User: The target is a bacterial HIT domain-containing protein.

Target sequence: MQQLWSPWRSAYIQSADERNAEGCFLCACAAATEDTPDNLVVARFPSTIVVMNRFPYNAGHLLVAPKEHHGDLATLGTAQAHELIGAVQTSLRVIEHVMRPHGCNVGANLGRGAGAGVPDHLHIHAVPRWNGDTNFMPVLADVKVVSDDLVGQWQRFRDAFAELRGEA

Starting minibinder: NSDNEAILRIRRFKDEDGKKQVILAITMSPKLGDYLPELWAEAPRQAQKLAAAPGEWTAEGDNTIVYKTVN

Predicted complex (target, then binder):
Amino acid sequence: MQQLWSPWRSAYIQSADERNAEGCFLCACAAATEDTPDNLVVARFPSTIVVMNRFPYNAGHLLVAPKEHHGDLATLGTAQAHELIGAVQTSLRVIEHVMRPHGCNVGANLGRGAGAGVPDHLHIHAVPRWNGDTNFMPVLADVKVVSDDLVGQWQRFRDAFAELRGEA
Amino acid sequence: NSDNEAILRIRRFKDEDGKKQVILAITMSPKLGDYLPELWAEAPRQAQKLAAAPGEWTAEGDNTIVYKTVN
Repeated sequence: MQQLWSPWRSAYIQSADERNAEGCFLCACAAATEDTPDNLVVARFPSTIVVMNRFPYNAGHLLVAPKEHHGDLATLGTAQAHELIGAVQTSLRVIEHVMRPHGCNVGANLGRGAGAGVPDHLHIHAVPRWNGDTNFMPVLADVKVVSDDLVGQWQRFRDAFAELRGEA
Repeated sequence: NSDNEAILRIRRFKDEDGKKQVILAITMSPKLGDYLPELWAEAPRQAQKLAAAPGEWTAEGDNTIVYKTVN
């Protein structure tokens, strides 16, 4: 059951960060001047962005990340870290509001050893779950989750973030 | 029983490149989101303890810590 679906199993999640900081889509999203269906940004905070995952294994999969390309949660500034987790809280309320899932997985890769190379851009996954999705998910494990209305879903999340943050 | 629990899982393993990884996952109802900051504040401490613990870092390893979020 939980063996078929887990935020720490990379085989089921297509990373948009590909390999390293150069070509990092989260940095591109953070630097963008507009939130669009092309970049899938659904919310911005002073130091945090929330982006829809274009290649989700469940509909409504959100990525919550600092705007800066920073790879290590332990060295993130205190104010940034506090805002980051607050953005995840808001994301859970938005997911409940828009999709009403049975539950969510919230997860992150917390570390690489000190090191070689450019760190990955730190991000927190918020992934909706439904009763019975494990029985359904094995059938779809080799198939991209198809949103037949990606732009509409993006707009619904944007509207929900605006509403729940008191921007209405 | 899964009525009012948030499950904090911390896992250590070596990835396919041989690098040591520590992964945090929390499974919870979205309605319990107000408990997330408390759970998240504990996670780095638990991750550090797991990373420092004796034993082998394998390709398969799992440690599960259950935190009950409702009295």

Everything said here about structures and binding comes from computational prediction, not measurement.

What does the binder substitution Pro44Tyr do in the first round?

Expert: It is predicted to strengthen binding greatly. Pro44, in the binder's helix, has no steady contact with the target, whereas tyrosine rests against target Leu73 and Leu110. Binder Phe13 also gains contact with target Arg9, and binder Met28 and Leu36 with target Leu92. The ring probably helps by covering hydrophobic surface, and removing proline may steady the helix. This variant becomes the incumbent.

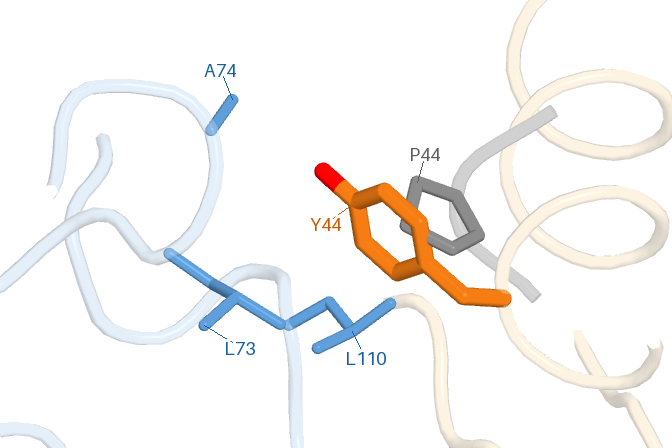
Pro44Tyr beside target Leu73, Ala74 and Leu110, with the old side chain gray, the new one orange and target residues blue. In every panel, a dashed line is a polar contact in that particular model; the discussion ignores those that don't recur across predictions.

User: What about adding Gly33Ile?

Expert: The modelled interface improves. This loop position keeps its backbone hydrogen bond to target Gln89 and now has a side chain to lay against target Leu92 and Arg93, plausibly filling space that glycine leaves empty. Among other shifts, binder Lys20 and Asp34 gain backbone hydrogen bonds to target Gly113 and Gln89, respectively. Ile33 is carried forward.

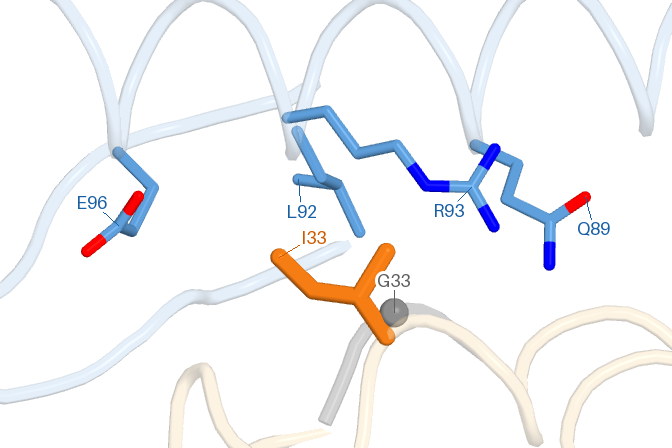
Gly33Ile with target Gln89, Leu92, Arg93 and Glu96.

User: How does Lys20Glu fare?

Expert: Predicted binding is about the same. Lys20, in the binder's second strand, hydrogen-bonds to target Gly113 backbone to backbone. Glutamate keeps that bond and adds one to target Arg112, but such bonds need no particular side-chain charge. Lys20 stays.

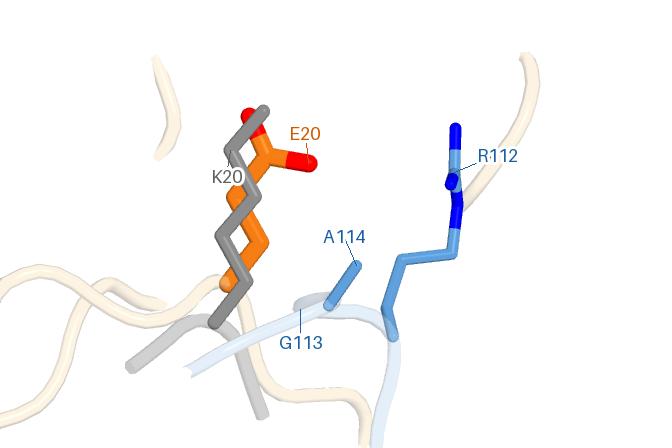
Lys20Glu with target Arg112, Gly113 and Ala114.

User: And Ile33Thr?

Expert: Affinity is expected to hold steady. Threonine preserves the backbone bond to target Gln89 and the contacts with Leu92 and Arg93, and also leans on Gln89. A smaller branched side chain apparently suffices, though the incumbent keeps isoleucine.

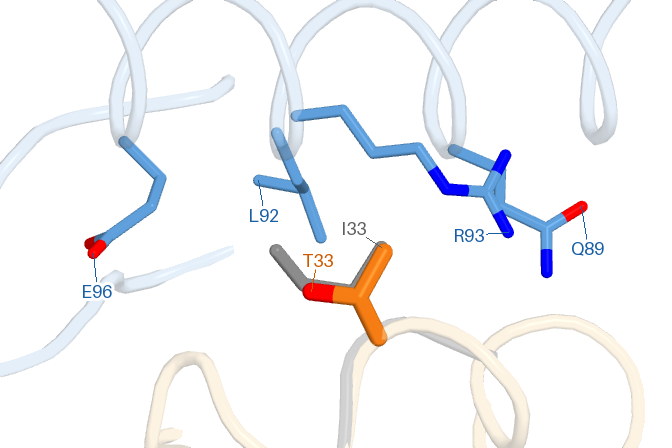
Ile33Thr with target Gln89, Leu92, Arg93 and Glu96.

User: What happens with Lys19Arg?

Expert: The modelled interface is no better or worse. On the second strand, lysine only grazes target Gly113, and arginine only grazes target Asp120, seemingly too lightly for the opposite charges to matter. The incumbent stands.

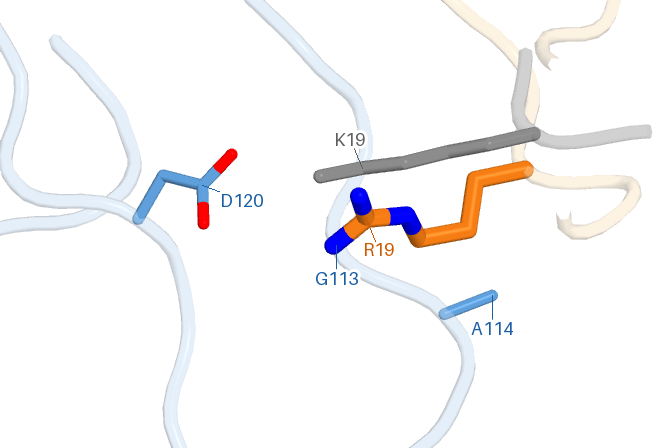
Lys19Arg with target Gly113, Ala114 and Asp120.

User: And Lys19Thr at the same position?

Expert: Again, little change in binding is predicted. Threonine brushes target Gly113 as lysine does, and binder Lys20 loses its backbone bond to that glycine at no evident cost. Lys19 is retained.

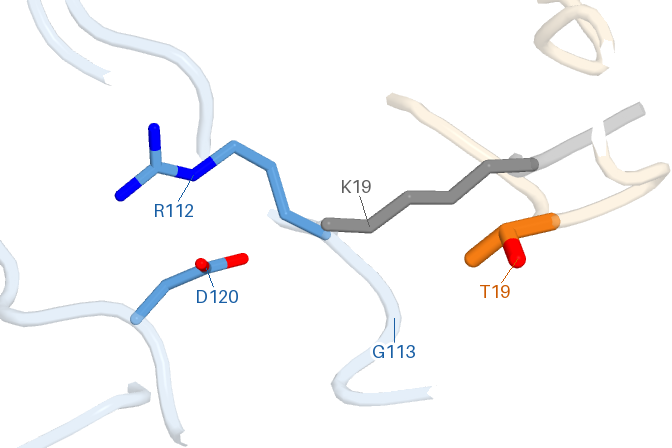
Lys19Thr with target Arg112, Gly113 and Asp120.

User: What does the round with Ile23Val show?

Expert: Expected affinity stays level. Both side chains reach from the second strand to target Trp8 and Asn109, so isoleucine's extra carbon looks dispensable. The incumbent is unchanged.

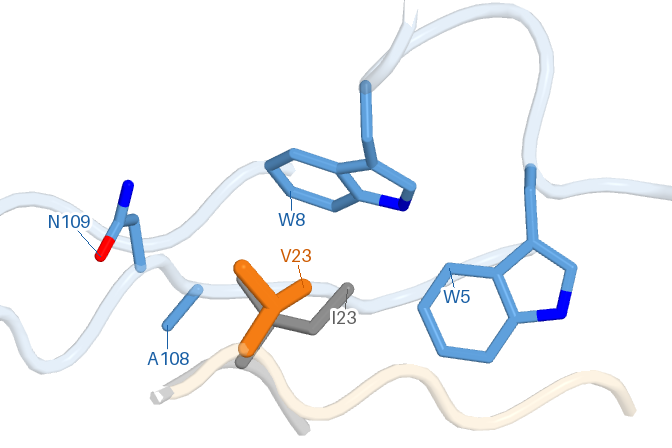
Ile23Val with target Trp5, Trp8, Ala108 and Asn109.

User: How about Arg9Tyr in the binder?

Expert: This substitution is expected to enhance affinity. Arginine, in the first strand, has no lasting partner on the target, while tyrosine settles against target Trp5. An aromatic ring probably suits the broad nonpolar surface of tryptophan. Elsewhere, binder Phe13 meets target Gln14, and binder Leu36 loses touch with target Leu92. Tyr9 joins Ile33 and Tyr44 in the incumbent.

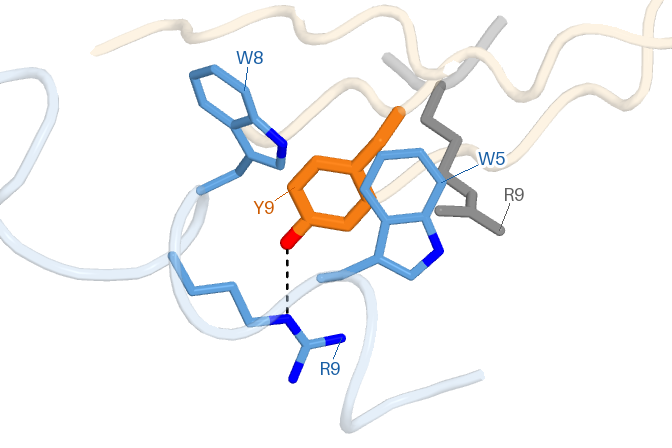
Binder Arg9Tyr with target Trp5, Trp8 and Arg9.

User: What does Pro37Tyr do?

Expert: It is predicted to impair binding severely. Pro37, early in the helix, sits against target Ile85 and Gln89. The tyrosine variant cannot be placed reliably on the target, so its contacts are unknown, but the ring may be too bulky for this spot. Pro37 stays.

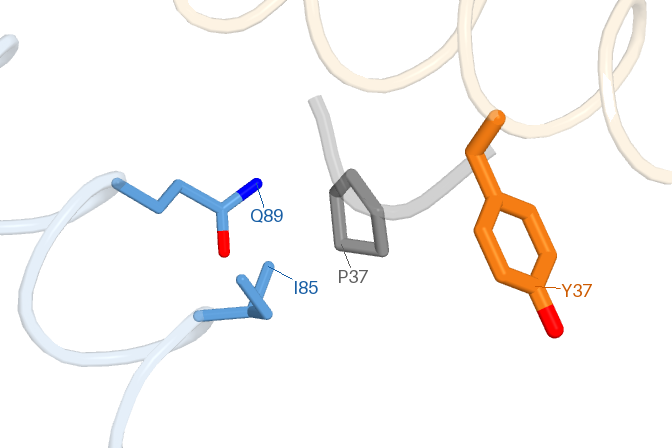
Pro37Tyr overlaid on the incumbent's pose, with target Ile85 and Gln89.

User: And Asp34Gln?

Expert: Binding is predicted to remain much as it is. The loop keeps its backbone hydrogen bond to target Gln89 but gives up the salt bridge to target Arg93, which suggests that this charge pair contributes little. The incumbent retains Asp34.

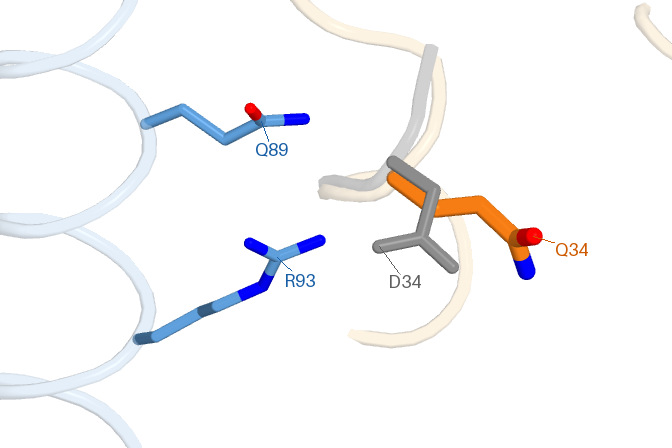
Asp34Gln with target Gln89 and Arg93.

User: What comes of Tyr67Phe?

Expert: No real change in affinity is expected. Position 67 lies in the third strand, where neither ring steadily touches the target, so removing the hydroxyl takes away no direct interaction. Tyr67 stays.

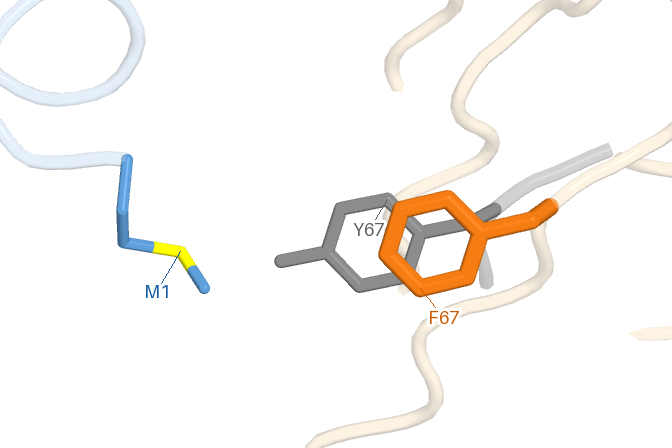
Tyr67Phe with target Met1.

User: How does Ile26Thr compare?

Expert: The modelled interface deteriorates. Both residues pair with the backbone of target Val106 from the second strand, and binder Trp40 even gains contact with target Gly107. Binder Phe13 leaves target Gln14, but it does so harmlessly with Tyr67Phe, so the contacts do not explain the result. A polar hydroxyl may fit poorly among nonpolar neighbours. Ile26 is kept.

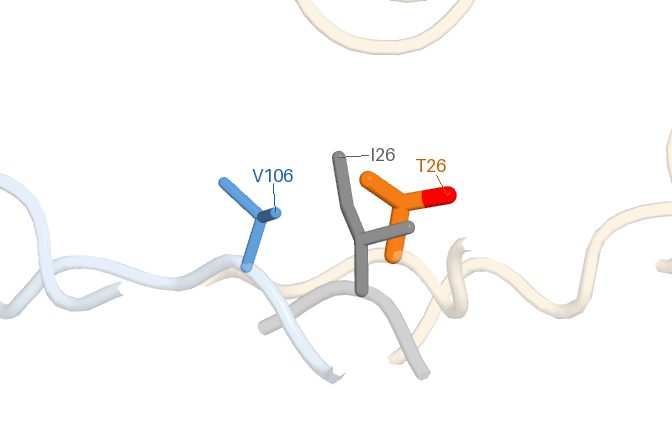
Ile26Thr with target Val106.

User: What about Tyr67Ala?

Expert: Predicted binding is essentially unaltered. Alanine, like tyrosine, makes no steady target contact, so even the ring appears unnecessary for the interface. The incumbent stands.

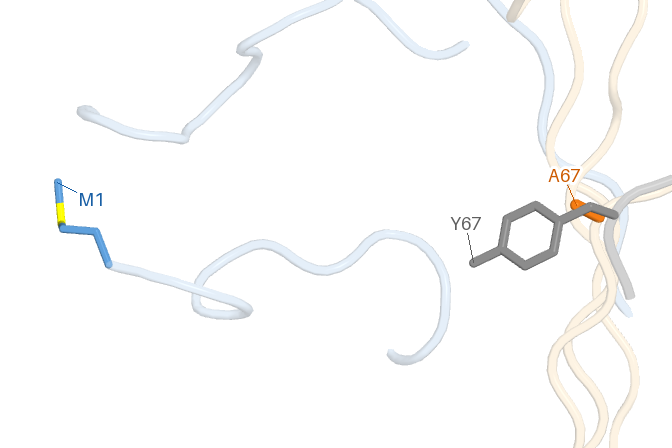
Tyr67Ala with target Met1.

User: What is the effect of Leu36Tyr?

Expert: It is expected to reduce affinity sharply. Leucine, in the helix, nestles among target Ile85, Val88 and Gln89. With tyrosine, no trustworthy arrangement of the complex emerges. A longer, rigid side chain with a polar tip probably cannot fit this largely hydrophobic patch. Leu36 remains.

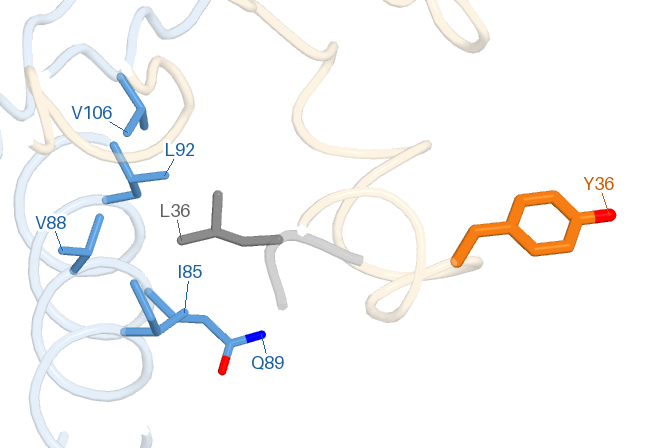
Leu36Tyr overlaid on the incumbent's pose, with target Ile85, Val88, Gln89, Leu92 and Val106.

User: How does the round with Lys20Tyr go?

Expert: The substitution is predicted to weaken binding. In the present incumbent, Lys20 only skims target Arg112 and Gly113, while tyrosine lies against Arg112 and bonds to its backbone. However, binder Lys19 now comes near target Arg19, and repulsion between these positive charges may outweigh the added contact. Lys20 stays.

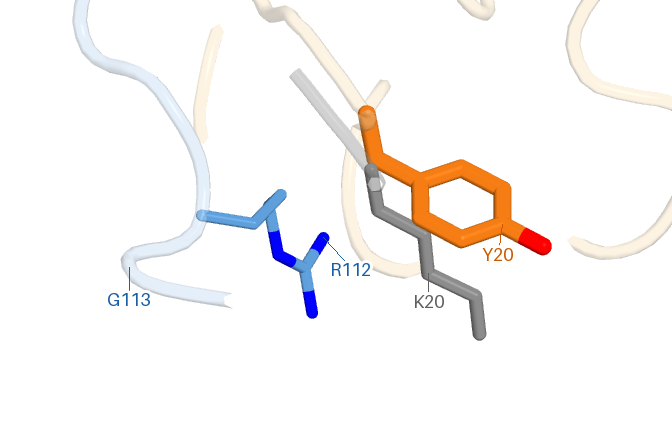
Lys20Tyr with target Arg112 and Gly113.

User: And Tyr67Pro?

Expert: The modelled interface is about as good as before. Neither residue holds a contact with the target. Proline often disrupts strands, but no penalty shows here. The incumbent keeps tyrosine.

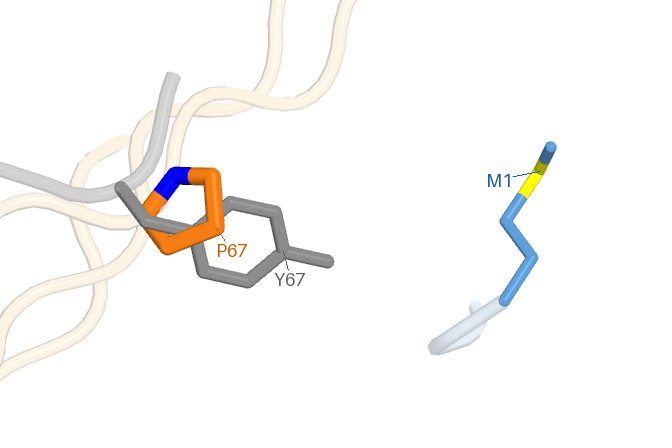
Tyr67Pro with target Met1.

User: What does Trp40Phe do?

Expert: Expected affinity is comparable. Tryptophan reaches from the helix to target Leu73, Ile85, Val106, Ala108 and Ile124. Phenylalanine keeps all of these but Ala108, which the side chain of binder Leu24 now touches, so the smaller ring seems adequate. Trp40 is retained.

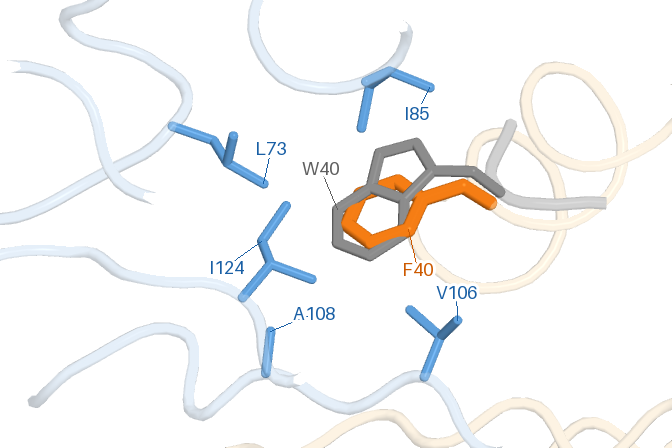
Trp40Phe with target Leu73, Ile85, Val106, Ala108 and Ile124.

User: Which design ranks highest, and what does this target want from a binder?

Expert: The top variant is Arg9Tyr/Gly33Ile/Pro44Tyr, which is predicted to bind far more strongly than the start.

Its sequence is: NSDNEAILYIRRFKDEDGKKQVILAITMSPKLIDYLPELWAEAYRQAQKLAAAPGEWTAEGDNTIVYKTVN

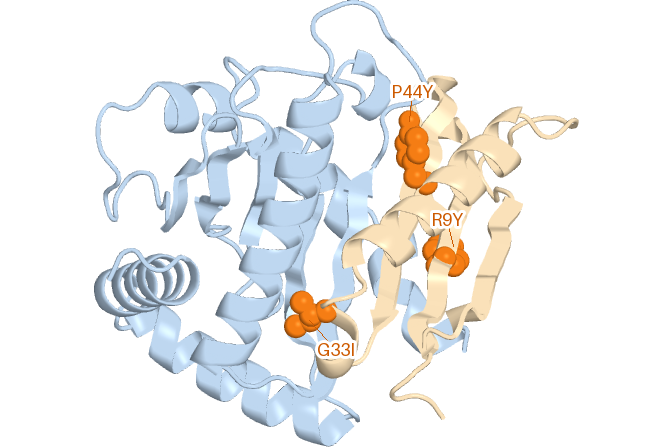
The whole final complex, with the target pale blue, the binder pale orange and side chains that differ from the start as orange spheres.

The predictions favor a binder that pairs a strand with the target's own and covers the neighbouring hydrophobic surface with a helix. Binder Val22, Leu24, Ile26 and Met28 make backbone hydrogen bonds to target Leu110, Ala108, Val106 and Cys104, while binder Gln21 and Thr27 bond to target Asn109 and Asn105. Along that strand, position 26 prefers isoleucine to polar threonine, and position 23 accepts isoleucine or valine.

On the binder's helix, the models favor leucine at 36 and proline at 37 against target Ile85 and Gln89, tryptophan or phenylalanine at 40, and tyrosine at 44 over target Leu73 and Leu110. Beyond the helix, they favor isoleucine or threonine at 33 against target Leu92 and Arg93, and tyrosine at 9 against target Trp5.

Binder positions 19, 34 and 67 tolerate the substitutions tried, and position 20 tolerates glutamate. The predictions argue against tyrosine at 20, threonine at 26 and, most strongly, a bulky tyrosine at 36 or 37.